# Substitutions in a minibinder against a Prevotella leucine-rich repeat protein

The target is a leucine-rich repeat protein from Prevotella sp., or possibly one domain of it.

Target sequence: MNTSLTEEEKQIILQAESNRVSGGIYSEDGHRLLKVLGHQEHFEVKYGVTTICDGALGYHAYLRDVVLPTSVVNVGKCAFVHCPQLYKVEMQGVKYIGDMSFALCKSLTESSCQRLWKQSTTVPLLAADKYSKSH

Starting binder sequence: MKKKKYSSPQIKVFDLLDEQLDVLNSDLSLEEKKKQLNEINKKLRKAAKEVGVEIPEDFSFENSDSELDYYFIKQDISYQILKKILKEEEEEQ

The predicted pose of the binder on its target:
């Protein structure tokens, strides 16, 4: 299972950015979500995607909810890192979640991420509830 | 699930990471984003040292003129910090 971007995939993202594309940037075969560009509040990953690449949905200040089709099995490292308004992710088919995927997602609650608990010993919500309420 | 209380230095780091995120997602020009990201990065390097993280000097917004590169740089900086903080939480268990 490889969630890291290849050099070719980085060039696909760069080309999309230079053309001012907004939305999901996918690999040529359609199985990998490489990056989401723009300031979406809601995002639905294209059907047929199996892998959310490292960092693909990270650092989206306005993202509130994401729907992953059941074909998505792998979620990469930092895939949703620092999405502070993200309160719901539908990930029914996901089996593997990379390091720090949901770090600093302070709006995710135990109930909104129930599938993460059931699947794994992964520490899912490092800073979700923990840091925003401490002094 | 147990609620983890973060130290004052850790909270300062999280607040600075939030500031960087807000600049990245703002309507500011790329030139102004670059300026503000680098100013926040100076504060973040100082605060990160207090939690035991030395951010590599080349993790900097100075040599990039691309918003996509800013996101990758932010990811690299954030990963260095969060990896350390998460490791400390594991050791406390």
């Amino acid at each position: 299972m490889n969630t890291s971007l290849t050099e070719e995939e980085k060039q696909i993202i760069l080309q999309a950015e230079s053309n001012r594309v907004s939305g999901g940037i996918y690999s040529e075969d359609g199985h990998r979500l490489l990056k989401v560009l723009g300031h979406q509040e809601h995002f639905e990953v294209k059907y047929g995607v199996t892998t959310i690449c490292d960092g693909a949905l990270g650092y989206h200040a306005y993202l509130r909810d994401v729907v992953l089709p059941t074909s998505v099995v792998n979620v990469g490292k930092c895939a949703f890192v620092h999405c502070p308004q993200l309160y719901k992710v539908e990930m029914q088919g996901v089996k593997y979640i990379g390091d720090m995927s949901f770090a600093l997602c302070k709006s995710l609650t135990e109930s909104s991420c129930q599938r993460l608990w059931k699947q794994s010993t992964t520490v899912p919500l490092l800073a979700a509830d923990k840091y925003s309420k401490s002094h | 699930m147990k609620k983890k209380k973060y130290s004052s230095p850790q909270i300062k780091v999280f607040d600075l990471l939030d500031e960087q995120l807000d600049v990245l997602n703002s309507d500011l020009s790329l030139e102004e984003k670059k300026k503000q990201l680098n100013e926040i990065n100076k504060k973040l390097r100082k605060a990160a040292k207090e939690v035991g993280v030395e951010i590599p000097e080349d993790f900097s917004f100075e040599n990039s003129d691309s918003e996509l590169d800013y996101y990758f740089i932010k990811q690299d900086i954030s990963y260095q910090i969060l990896k350390k903080i998460l490791k400390e939480e594991e050791e406390e268990q």

All structures here are modelled, and every effect on binding is a computed judgment, not a measurement.

## K5→Y/Q75→Y

The starting binder is the first template. Its loop residue K5 has no steady target contact, while Q75, in helix 3, rests on target Y59. The mutant is predicted to be neutral, and the template stays. Y5 finds no partner, and Y75 extends to target C78 without evident benefit.

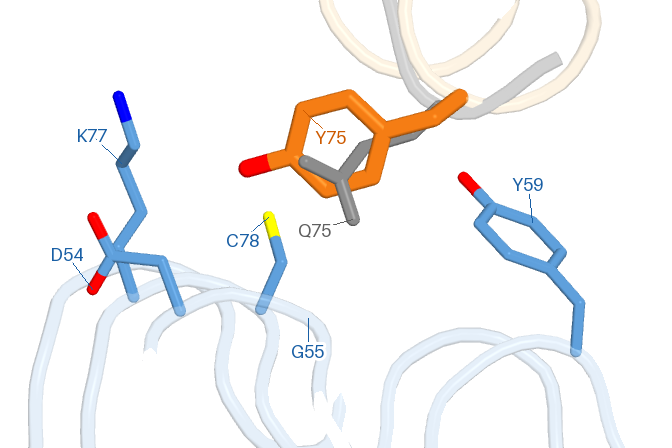
Q75→Y near target Y59, K77 and C78, with the old side chain in gray, the new one in orange and target residues in blue. Dashes in these pictures mark polar contacts in a single prediction; some don't hold up in repeat predictions, and the text doesn't count them.

## L17→Q/L68→E

Binder L17, in helix 1, grazes target H82 and L104. L68, in helix 3, lies against target I13, L14, E17 and K35, and its backbone hydrogen-bonds to that glutamate. The pair is computed to be unfavorable and is dropped. Q17 remains peripheral, but E68 loses target K35 and brings a negative charge close to target E17. Repulsion beside a hydrophobic patch is a plausible cause, though the substitutions are not separated.

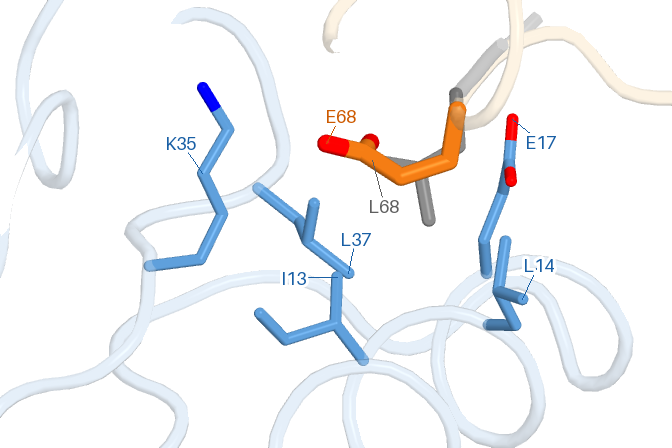
L68→E with target I13, L14, E17, K35 and L37.

## L21→Y

Binder L21, in helix 1, nestles among target Y59, A61, H82 and P84. The mutant scores far below the template and is discarded. It cannot be placed reliably on the target, so there are no new contacts to interpret. Perhaps this site cannot accommodate a polar hydroxyl at the tip of a rigid ring.

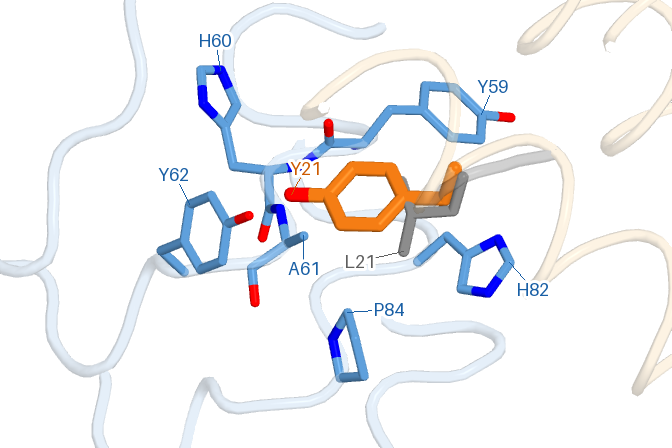
L21→Y overlaid on the template's pose, among target Y59, A61, H82 and P84.

## K4→Q/L82→A

Binder K4, in a loop, only brushes target K130, whereas L82, in helix 3, leans on target L104. This mutant is predicted to destabilize the complex, so the template stands. Q4 has no lasting contact, and A82 just reaches target M100 and A103. Lost hydrophobic packing against target L104 seems the likelier cost, although K4 changes too.

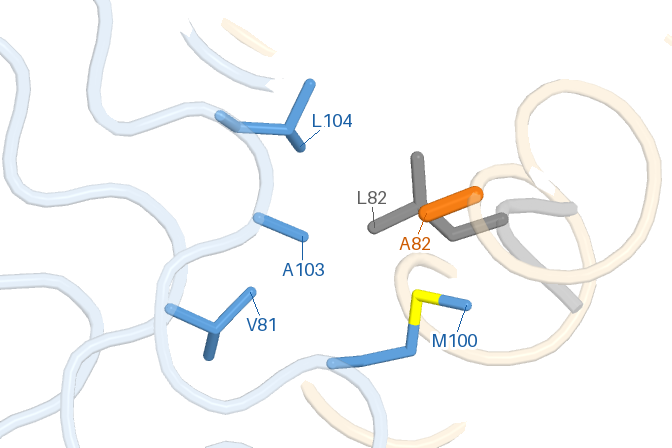
L82→A beside target V81, M100, A103 and L104.

## L21→N

Binder L21, with its contacts to target Y59, A61, H82 and P84, now becomes a small amide. The substitution is predicted to be deleterious and is not kept. N21 retains target Y59 and H82 and hydrogen-bonds to the histidine's backbone, but gives up A61 and P84. The new bond probably cannot repay the lost nonpolar contact and the cost of stripping water from an amide.

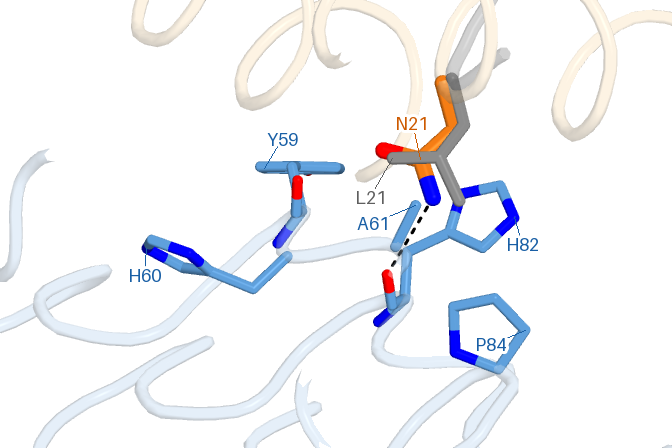
L21→N with target Y59, H60, A61, H82 and P84.

## K5→N/D18→Y

Binder K5 has no regular partner, while D18, in helix 1, hydrogen-bonds to target H82 and Y131. The mutant is computed to be strongly unfavorable, leaving the template in place. N5 touches target K133. Y18 spreads over target H82, P84, L104, K106 and A128 and bonds to the L104 backbone, but the aspartate's hydrogen bonds disappear, as do those from binder N25 to the backbone of target Y59 and A61. The ring may disrupt a polar network that added packing cannot replace, though a role for N5 is not excluded.

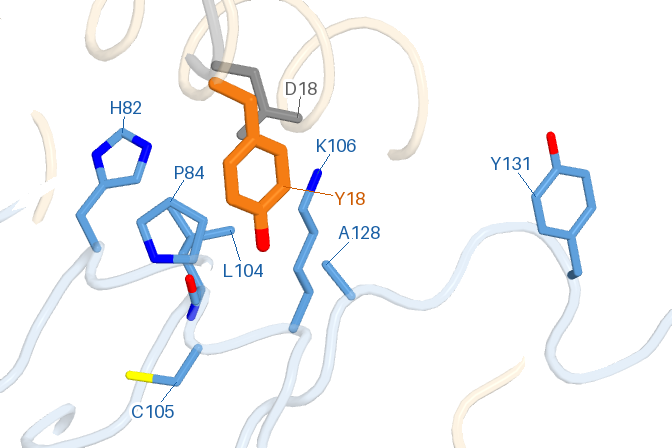
D18→Y among target H82, P84, L104, K106, A128 and Y131.

## K5→R/L17→A

Binder K5 is free of steady contacts, and L17 sits at the fringe of target H82 and L104. The mutant scores level with the template and is not adopted. R5 stays unengaged, and A17 skims only target H82. Position 17 apparently needs no large side chain, which adds to the suspicion that E68 burdens the earlier L17→Q/L68→E pair.

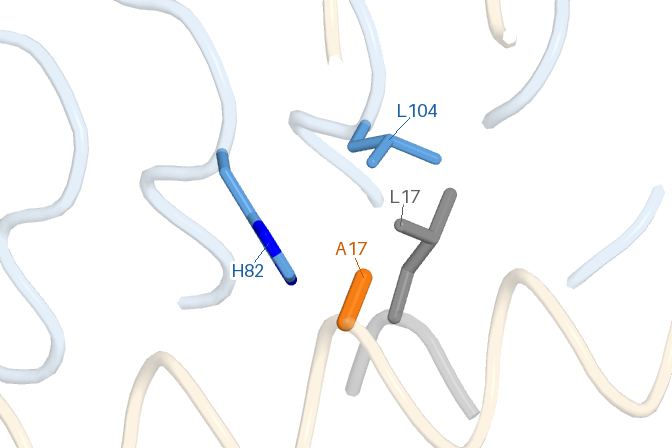
L17→A near target H82 and L104.

## L68→V

Binder L68 covers target I13, L14, E17 and K35 at the start of helix 3. Valine is predicted to be strongly beneficial, and this mutant becomes the template. V68 lets go of target K35 but keeps the remaining contacts, including the backbone bond to target E17. Elsewhere, binder F72 gains target K10, Q75 gains target C78, and the F14 backbone bonds to target Y131. A shorter hydrophobic side chain may let the whole binder settle more closely.

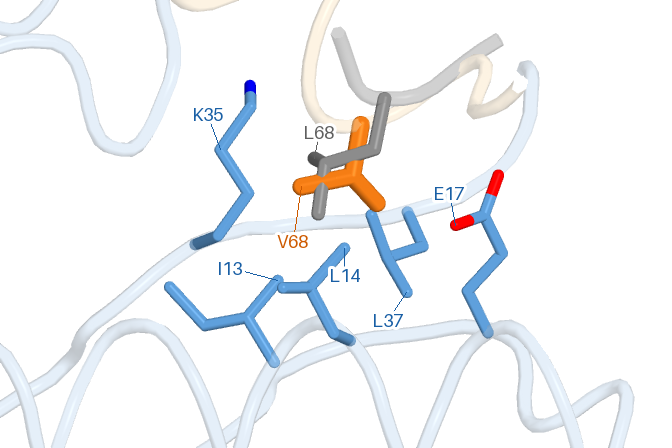
L68→V with target I13, L14, E17, K35 and L37.

## F72→W/Q75→M

In helix 3 of the new template, F72 contacts target L5 and K10, and Q75 contacts target Y59 and C78. The pair is predicted to stabilize the complex and is carried forward with V68 as the template. W72 adds target I13 and L14, while M75 keeps the glutamine's partners. The broader indole probably covers more of the hydrophobic patch, and methionine may suit its neighbors better than an amide, but neither can be credited alone.

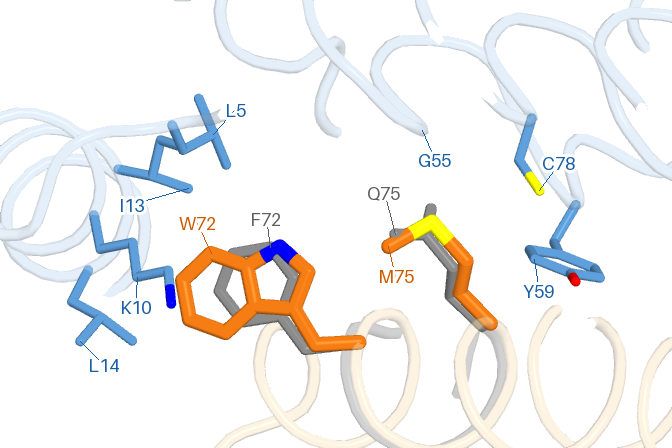
F72→W/Q75→M with target L5, K10, I13, L14, Y59 and C78.

## Q36→R

Binder Q36, in helix 2, makes no consistent contact with the target. The substitution is predicted to be neutral and is left behind. R36 is equally remote, so its charge presumably has nothing to act on.

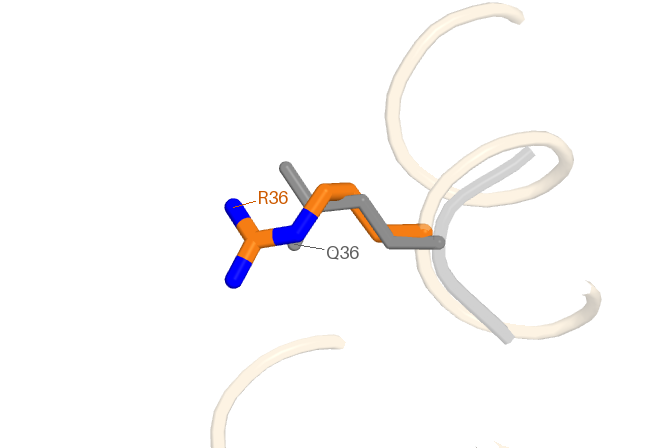
Q36→R, with no target residue near enough to draw.

## Y71→E/L86→E

In binder helix 3, Y71 lies against target K35 and Y59, and L86 against target M100 and L126. The mutant scores about the same as the template, which is retained. E71 forms a salt bridge with target K35 and still touches Y59. E86 keeps target M100, loses L126 and approaches the like charge of D99. A gain and a loss could be cancelling, or both effects could be small.

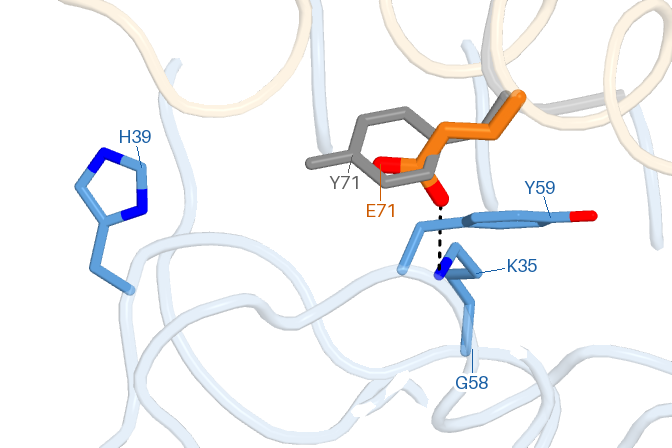
Y71→E with target K35, H39, G58 and Y59.

## D15→K/D69→E

Binder D15, in helix 1, forms a salt bridge with target K130, and D69, in helix 3, grazes target L14. The pair is computed to make little difference and is not kept. K15 has no stable partner, and E69 remains marginal. The bridge seems dispensable, perhaps because water competes well for exposed charges.

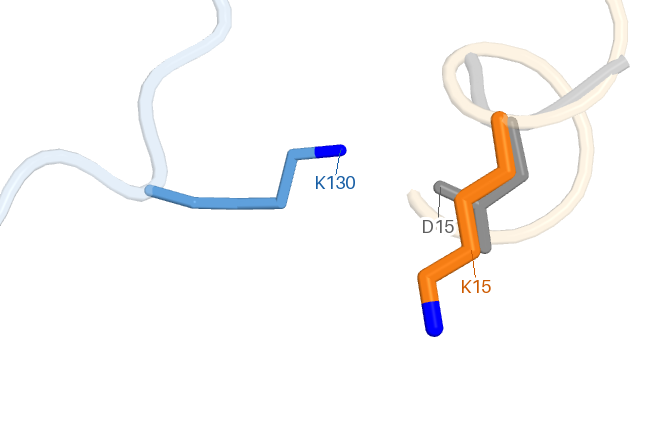
D15→K beside target K130.

## Y71→E

Binder Y71, resting on target K35 and Y59, now changes alone. The result is predicted to be neutral, and the template keeps its tyrosine. E71 again pairs with target K35 and touches Y59, while binder N25 loses its hydrogen bond to target H39. The salt bridge appears to be an even trade for the ring, which suggests that L86→E also has little effect in the earlier pair.

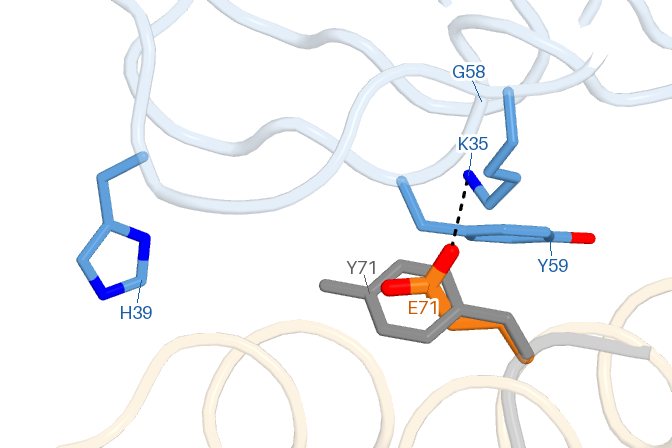
Y71→E as a single substitution, near target K35, H39, G58 and Y59.

## E90→K

Binder E90, late in helix 3, has no persistent target contact. The mutant scores on a par with the template and is set aside. K90 finds no partner either, so the charge reversal probably falls outside the interface.

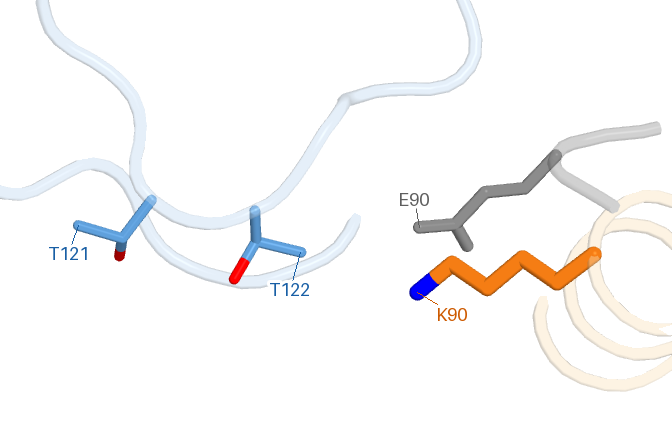
E90→K with target T121 and T122.

## D76→K/S78→Q

In binder helix 3, D76 does not engage the target, while S78 touches and hydrogen-bonds to target Y59. The mutant is predicted to be neutral, and the template is unchanged. K76 stays free. Q78 still lies against target Y59 but reaches over to bond with H82, and exchanging one hydrogen bond for another may explain the balance.

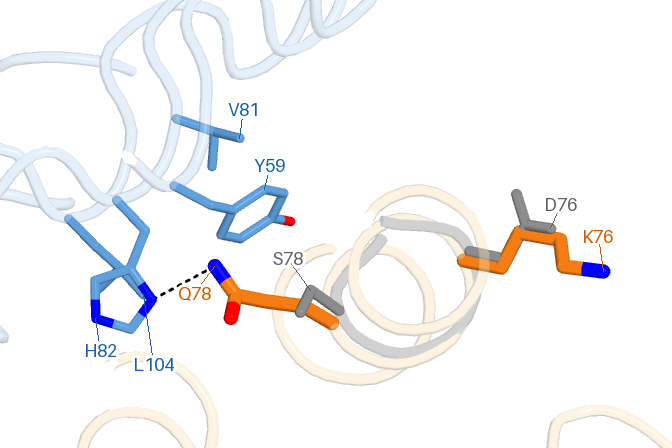
D76→K/S78→Q near target Y59, V81, H82 and L104.

## Y71→E/E89→L

Binder Y71 contacts target K35 and Y59, and E89, late in helix 3, just reaches target L126. The pair is computed to be neither favorable nor unfavorable and is not adopted. E71 repeats its salt bridge to target K35. L89 only brushes target L125, probably burying too little surface to matter.

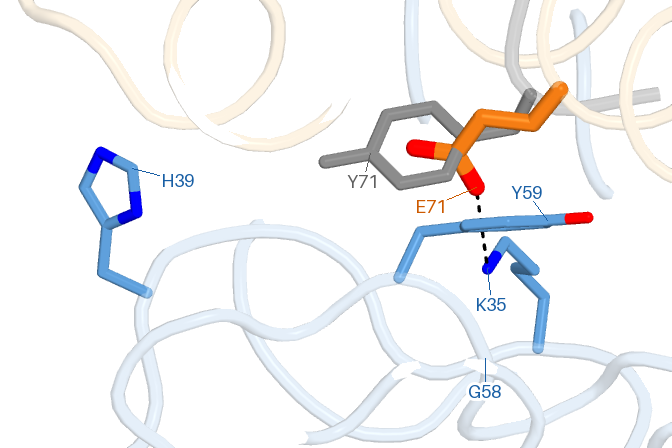
Y71→E, from the Y71→E/E89→L mutant, with target K35, H39, G58 and Y59.

## L21→F

Binder L21 still occupies the site lined by target Y59, A61, H82 and P84. Phenylalanine is predicted to be neutral, so leucine stays. F21 keeps the same partners, although binder N25 loses its contacts with target H39 and its bond to the A61 backbone. A ring evidently can fit, which points to the hydroxyl as tyrosine's problem, with the caveat that the two are tested on different templates.

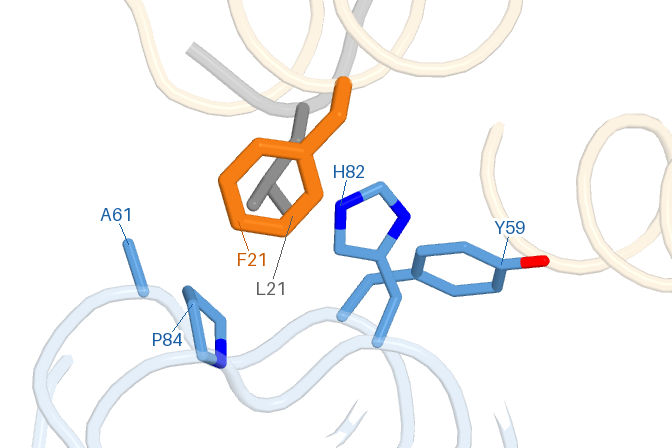
L21→F among target Y59, A61, H82 and P84.

## What the target wants from a binder

The best design carries L68→V/F72→W/Q75→M. It scores far above the starting binder, and its interface is modelled with confidence.

Final binder sequence: MKKKKYSSPQIKVFDLLDEQLDVLNSDLSLEEKKKQLNEINKKLRKAAKEVGVEIPEDFSFENSDSEVDYYWIKMDISYQILKKILKEEEEEQ

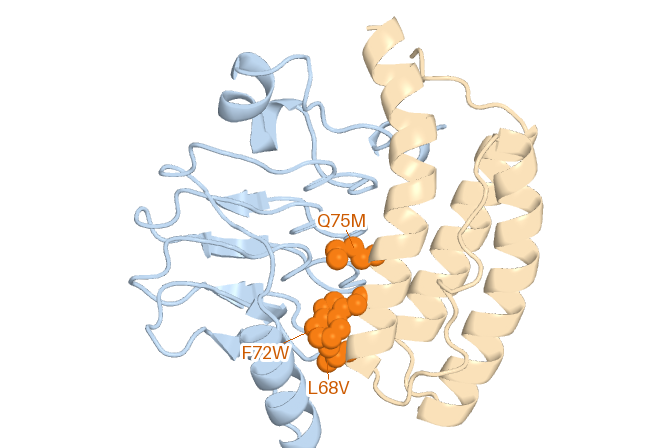
The final complex, with the target in pale blue, the binder in pale orange and the substituted side chains as orange spheres.

The predictions favor hydrophobic side chains of well-matched size along binder helix 3. The clearest preference is for compact valine at 68, against target I13 and L14, with its backbone bonded to target E17. Tryptophan at 72, covering target L5, K10, I13 and L14, is favored together with methionine at 75, on target Y59 and C78. Leucine at 82, against target M100 and L104, appears worth keeping.

On helix 1, the predictions favor leucine or phenylalanine at 21, among target Y59, A61, H82 and P84. They also support keeping aspartate at 18 to hydrogen-bond with target H82 and Y131. Binder F14, N25, S66 and Y79 contribute further modelled contacts, but are never substituted, so their requirements are untested.

The predictions argue against tyrosine or asparagine at 21 and, less certainly because they come from paired substitutions, against tyrosine at 18, glutamate at 68 and alanine at 82. Position 71 accepts either a ring or a salt bridge to target K35, and the charge changes tried at 15, 36, 76, 86 and 90 bring no computed gain. Added contacts alone are a poor guide here: predicted binding improves with nonpolar side chains that fit their sites and leave the surrounding hydrogen bonds intact.